A nanobody against a heavy-metal-associated domain protein: design review

Target, a heavy-metal-associated domain-containing protein from Thermotogota (possibly one domain of it): MADQSEVKVPDMSCNHCVKRISNALKEGGIETFHIDLEKKEVRVNTTQLREVLHILEKIDYPGSVSK
Starting design, a nanobody of 118 residues: QVQLQESGGGLVQAGGSLRLSCAGSGRAFSIYRMAWFRQAPGKEREFVSSITVFGSNIVYRDSVKGRFTIARDNAANAVYLQMNSLKPEDTAVYYCAAISGVYDVHYWGQGTQVTVSS

Here is the predicted structure of the unmutated complex.
Amino acid sequence: MADQSEVKVPDMSCNHCVKRISNALKEGGIETFHIDLEKKEVRVNTTQLREVLHILEKIDYPGSVSK
Amino acid sequence: QVQLQESGGGLVQAGGSLRLSCAGSGRAFSIYRMAWFRQAPGKEREFVSSITVFGSNIVYRDSVKGRFTIARDNAANAVYLQMNSLKPEDTAVYYCAAISGVYDVHYWGQGTQVTVSS
Repeated sequence: MADQSEVKVPDMSCNHCVKRISNALKEGGIETFHIDLEKKEVRVNTTQLREVLHILEKIDYPGSVSK
Repeated sequence: QVQLQESGGGLVQAGGSLRLSCAGSGRAFSIYRMAWFRQAPGKEREFVSSITVFGSNIVYRDSVKGRFTIARDNAANAVYLQMNSLKPEDTAVYYCAAISGVYDVHYWGQGTQVTVSS
């Protein structure tokens, strides 16, 4: 909660993308996340960052850490 | 902070091969999409290849497809560029880069010279 990381997901372009990403994160046990379609970002706890990046690549929405 | 150091450059005859390595310091290496860029004298730095954090997506500039292969080893904090069938137009300083966001380079390496003679 105190440390969060932002992940750009360039291929997240619509609400279906948001749903696919959200469902995959929930199924992967990611407890807390926020998806911002306008910015094409996913915000997650830093402790789960690598797992999130792995899940995103598995579903063909590869993520890229922002700052 | 991440520091990137390239190695493996040198002088090679056309048709030859070289393997570039990029060593990263720090855990942040394994969370970045990594890329190779190159810059020939008097030209702009140009994209060569990139690889996602877990290697599921790889991109090559058209002029190197089939000749160059990017790979990464997250346990070793390293990324590699195998360069085959080298041509004089591949002569450049090659840079390793850690990508932030979509196209922003967050960290650059120091560069390694590749010279391909006729």

Residues are numbered sequentially along each chain. The starting design sits on one face of the target, made of a helix, a neighboring strand and the loops beside them. The helix presents L49, R50, L53, H54 and E57, a mix of greasy and charged side chains. The strand offers S64 and V65, and P10 and P62 sit in the loops.

All three binding loops of the nanobody take part. In CDR1, S30 hydrogen-bonds to the target's R50 and I31 rests on L49, R50, L53 and V65. In CDR2, T52 and S56 hydrogen-bond to E57, V53 lies against L53, and F54 covers R50, L53, H54 and E57. In CDR3, S100 and G101 bond to the strand at V65 and S64, while V102 touches P10. Structures and outcomes alike are computed: a model predicts each complex, and each effect on binding is read from how that model scores the interface, not from an experiment.

The first step is S30D, in CDR1. It is predicted to be tolerated, ranking about level with the starting design, which remains the working design. S30 makes two hydrogen bonds to the target's R50, one through its backbone and one through its side chain. D30 replaces them with a salt bridge to the same arginine and rests against it. An acid suits a basic partner, but the new charge pair probably does little more than make up for the hydrogen bonds it displaces.

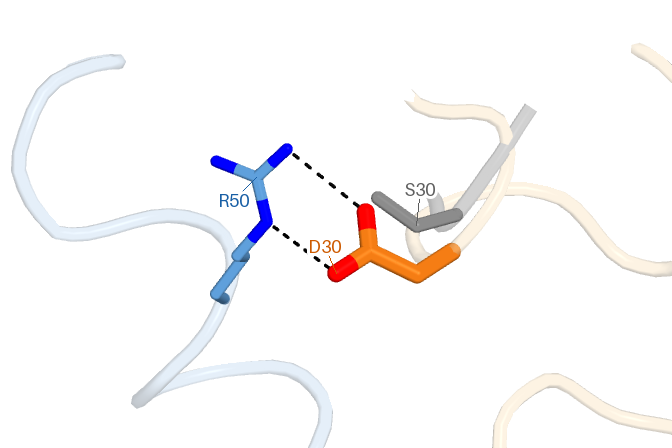
S30D, with the old side chain in gray, the new one in orange and the target's R50 in blue. Each close-up shows one of several predicted models, with close polar atoms joined by dashes; the text counts only contacts that most of the models share.

The next substitution is M34I, also in CDR1 but without a steady target contact. It ranks higher, and the design carrying I34 becomes the working design. I34 does not touch the target either. Elsewhere, the binder's Y32 now rests on V65, while T52 loses its contact with P62. One contact gained and one lost do not explain the improvement, and any effect of I34 must be indirect.

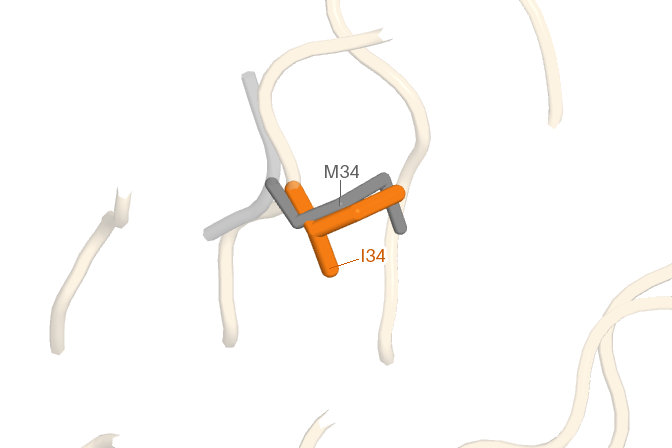
M34I, a position with no target residue close enough to be drawn.

I31P/G101L changes CDR1 and CDR3 together. Computed binding goes down by a large margin, and neither substitution is kept. Before the change, I31 packs against L49, L53 and V65, and the backbone of G101 bonds to S64 and V65. With both replacements in place, the model cannot settle on a placement for the binder, so there are no new contacts to read. The pair removes a greasy side chain from a greasy patch and adds bulk where there was none; either could be to blame, and this step cannot separate them.

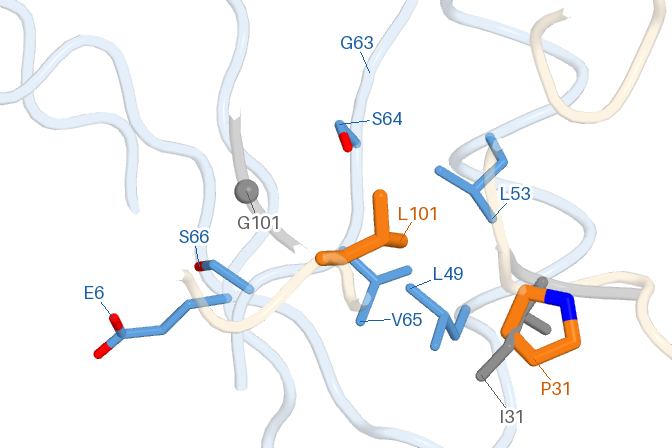
I31P/G101L, laid onto the earlier design's pose, near the target's L49, L53, S64 and V65.

G101K/H106Y returns to CDR3. It is far inferior by the score, and the working design is unchanged. G101 again starts with its backbone bonds to S64 and V65, while H106 has no steady contact. The variant yields no dependable pose. A long, charged lysine in place of a residue with no side chain may be hard to fit beside the strand, but H106Y came with it, so the blame stays shared.

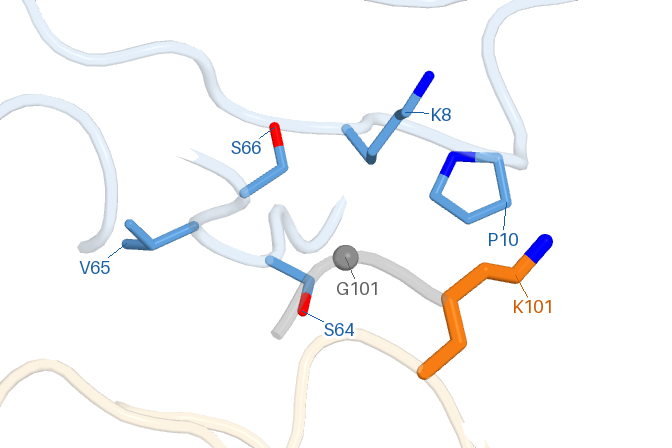
G101K, from the step that also carries H106Y, laid onto the earlier design's pose near the target's K8, P10, S64, V65 and S66.

I31Y/R33F makes two substitutions in CDR1. Predicted affinity rises sharply, and both are carried forward. Y31 keeps the contacts with L49, L53 and V65, adds R50, and forms a paired backbone hydrogen bond with V65. At 33, the arginine had only grazed S64, whereas F33 lies against P62, G63 and S64. Around them, T52 regains P62, V102 touches P10 and H106 reaches S66; S30 no longer packs on R50, though its hydrogen bonds remain, and G101 loses its bond with V65. Two aromatic rings probably cover this mostly uncharged surface better than an isoleucine and a barely engaged arginine, although the step does not show how much each contributes.

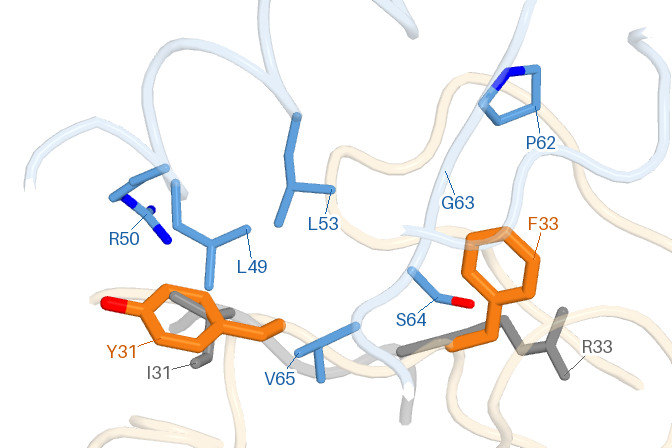
I31Y/R33F, with the target's L49, R50, L53, V65, P62, G63 and S64.

Y32K tests the residue between those two. It is predicted to be strongly damaging, and Y32 stays. In the working design Y32 rests on V65. With lysine there, no reliable placement emerges. A likely reason is that a charged, flexible chain is a poor substitute for an aromatic ring against valine.

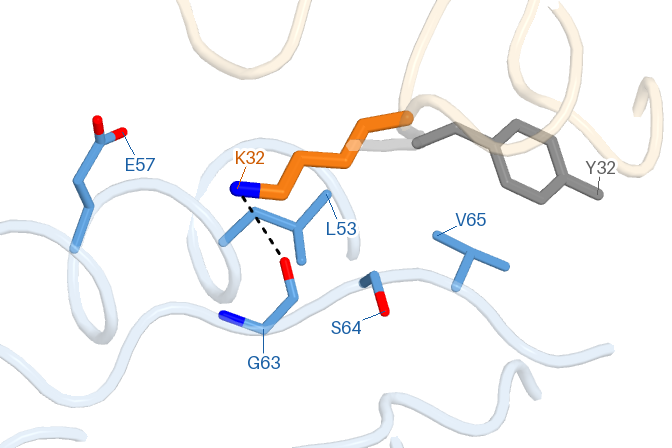
Y32K, with the target's L53, E57, G63, S64 and V65.

F33S takes away the ring at position 33. The variant ranks far lower, and F33 is retained. S33 only grazes S64, so the contacts with P62 and G63 are gone. CDR3 also shifts: S100 loses its hydrogen bond to the backbone of V65, G101 its bond to S64 and V102 its contact with P10, while V53 and I99 pick up S64. Serine is probably too small and too polar to cover the surface that phenylalanine covers.

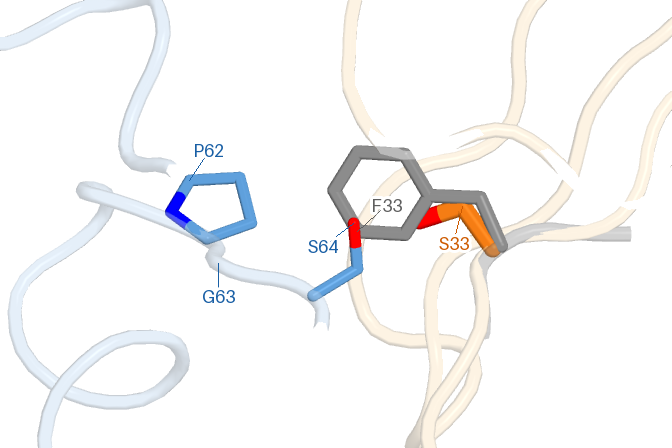
F33S, with the target's P62, G63 and S64.

G101I is a single substitution at the CDR3 glycine. Its predicted effect is severely damaging, and the working design keeps G101. At this stage the glycine's backbone bonds to S64. The model finds no trustworthy pose for the isoleucine variant. Here the position is tested alone, and the result suggests that a bulky side chain does not fit, even an uncharged one.

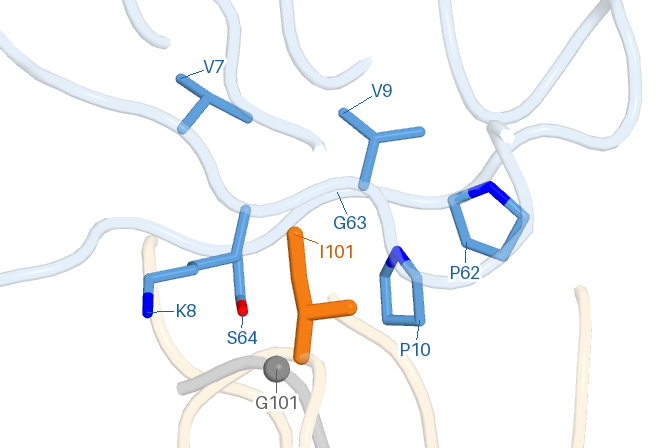
G101I, laid onto the earlier design's pose, with the target's K8, P10, P62, G63 and S64 among the residues drawn.

V53K changes a CDR2 residue that faces the helix. Computed binding falls steeply, and V53 remains. Valine lies against L53, and its backbone bonds to E57. Despite the acidic E57 nearby, the lysine variant gives no confident arrangement. Placing a charge where valine met leucine is a plausible cause.

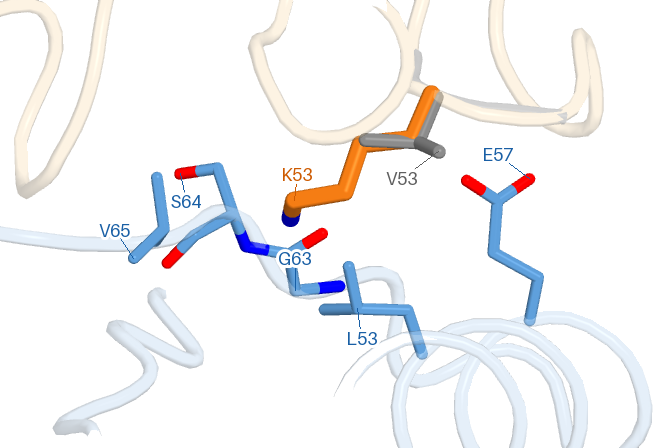
V53K, laid onto the earlier design's pose, with the target's L53, E57, G63, S64 and V65.

N57R sits near the end of CDR2. It is predicted to be advantageous, by a plain rather than a large margin, and R57 joins the working design. N57 had merely brushed P62. R57 forms salt bridges with D11 and D60, hydrogen-bonds to the backbone of D60 and rests on P62. F33 adds a contact with P10 and a backbone hydrogen bond to S64, and I99 also bonds to S64 through its backbone. In exchange, S100 loses its bond to V65, G101 its bond to S64 and V102 its contact with P10. The simplest reading is charge: a basic side chain meets two acids.

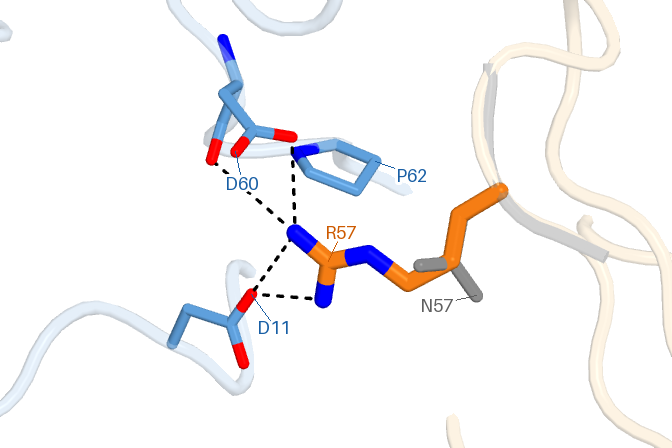
N57R, with the target's D11, D60 and P62.

F33I/S100T alters CDR1 and CDR3 at once. The pair is inferior by the score, though not drastically, and is not adopted. I33 keeps G63, S64 and the backbone bond to S64 but loses P10 and P62. At 100, serine rests on K8, whereas threonine rests on S66. Isoleucine lacks the flat ring that reaches both prolines, which may account for part of the drop; the share due to S100T is unknown.

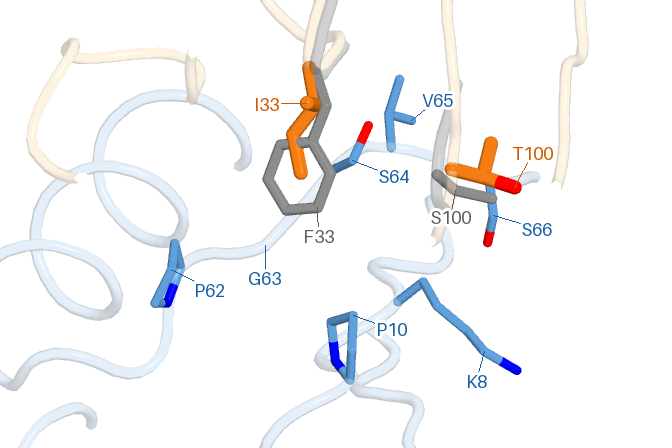
F33I/S100T, with the target's K8, P10, P62, G63, S64, V65 and S66.

F33Y keeps the ring and adds a hydroxyl. The variant ranks much lower, and F33 stays in place. Y33 still packs on P62, G63 and S64, keeps its backbone bond to S64 and even gains a side-chain hydrogen bond to the backbone of P62. It loses P10. These contacts do not account for so large a drop; the added polar group may simply be unwelcome in this spot.

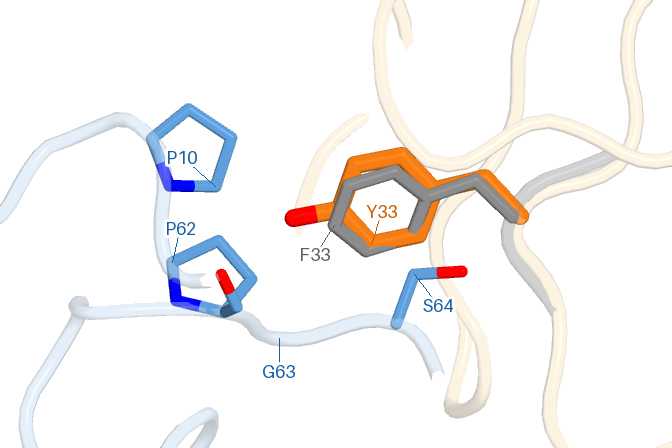
F33Y, with the target's P10, P62, G63 and S64.

R57G removes the arginine side chain from CDR2. Predicted affinity falls plainly, and R57 is kept. G57 hardly meets E57 and has none of the former links to D11, D60 and P62. V53 also loses its backbone bond to E57, while G55 gains one and S100 moves onto S66. This agrees with the earlier reading that the positive charge matters near the two aspartates.

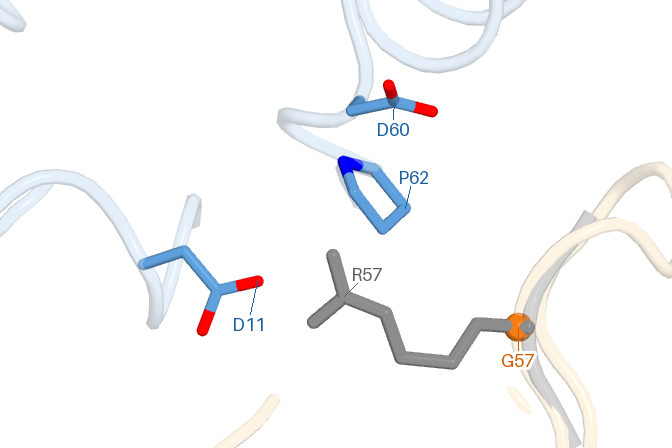
R57G, with the target's D11, D60 and P62.

S30D/F33Y combines two substitutions already seen separately. Together they are predicted to be highly damaging, and the working design does not change. D30 forms its salt bridge with R50 and retains a backbone hydrogen bond there. Y33 bonds to the backbone of P62 but again misses P10, and its own backbone bond to S64 disappears. Since S30D alone was roughly neutral in an earlier design and F33Y alone was strongly unfavorable in this one, the tyrosine is the likelier source of the loss.

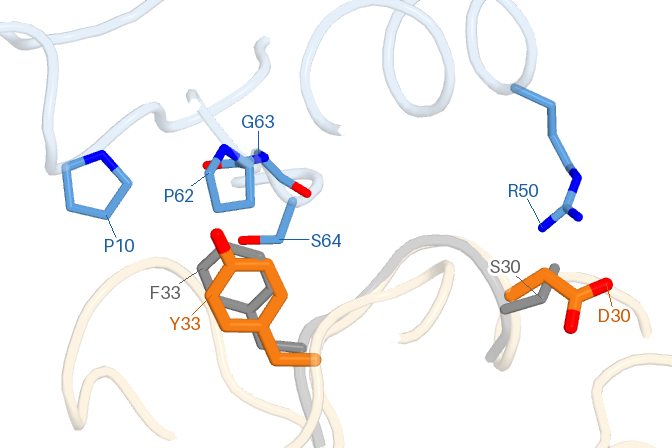
S30D/F33Y, with the target's R50, P10, P62, G63 and S64.

S100P is a single CDR3 substitution. It ranks far below the working design, which keeps its serine. S100 rests on K8; P100 rests on S66 instead, and H106 loses its own contact with S66. Such small shifts do not explain the size of the penalty.

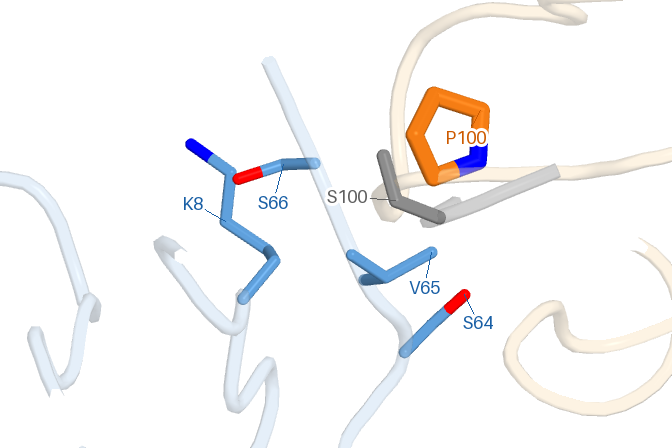
S100P, with the target's K8, S64, V65 and S66.

Y31A/I99G trims side chains in CDR1 and CDR3. Computed binding drops heavily, and both original residues remain. A31 still pairs with the backbone of V65 and touches that residue, but L49, R50 and L53 are uncovered. G99 loses the backbone bond to S64. F33 also comes away from P10, P62 and G63, while V53 gains S64 and H106 gains K67. Lost size at 31 is a reasonable suspect, but I99G may share the blame.

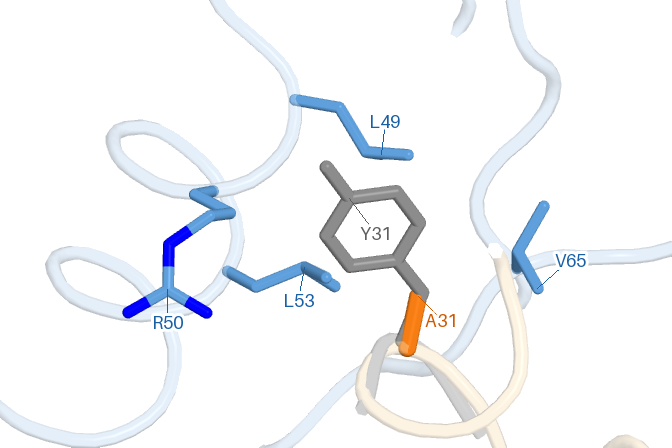
Y31A, from the step that also carries I99G, with the target's L49, R50, L53 and V65.

F54K replaces the large CDR2 aromatic. It is far inferior by the score, so F54 stays. K54 holds on to H54 and E57, including the backbone bond to E57, but gives up R50 and L53. S30 loses both hydrogen bonds to R50, and V53 loses its backbone bond to E57. Lysine brings a positive charge close to R50 and lacks the ring that covered L53, which probably hurts.

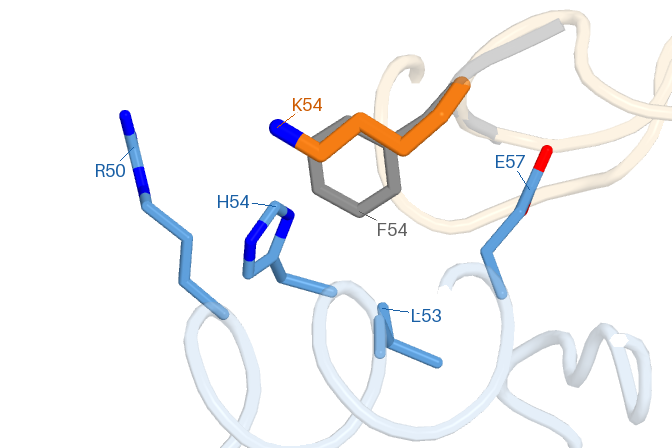
F54K, with the target's R50, L53, H54 and E57.

The best design overall is the working design that carries M34I, I31Y, R33F and N57R, and it ranks far above the starting point by computation.
Best design: QVQLQESGGGLVQAGGSLRLSCAGSGRAFSYYFIAWFRQAPGKEREFVSSITVFGSRIVYRDSVKGRFTIARDNAANAVYLQMNSLKPEDTAVYYCAAISGVYDVHYWGQGTQVTVSS

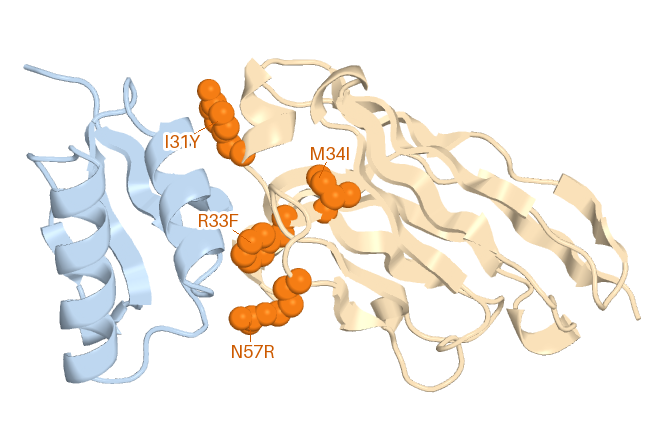
The whole final complex, with the target in pale blue, the binder in pale orange and the side chains that differ from the start as orange spheres.

Taken together, the predictions favor a binder that lays aromatic and greasy side chains over the helix and strand and places charge only where the target offers an opposite one. At 31, a large aromatic that spans L49, R50, L53 and V65 looks best, though both steps that support it changed a second residue too. At 32, tyrosine against V65 is preferred to lysine. At 33, phenylalanine is the clearest choice: serine and tyrosine each fail alone in the model, and isoleucine does worse in a pair. At 53 and 54, valine and phenylalanine suit L53 and its neighbors, and lysine is disfavored at both. At 57, arginine answers D11 and D60, and both its arrival and its removal support that.

At 30, serine and aspartate both appear acceptable opposite R50. At 101, glycine should be left alone, since isoleucine by itself and two other bulky residues in pairs all rank far lower. At 100, serine is safer than proline, while threonine is unresolved. T52 and S56 bond to E57 and were never varied, so keeping them is prudent rather than proven. I34 helps in the model without touching the target, a reminder that contacts do not explain everything.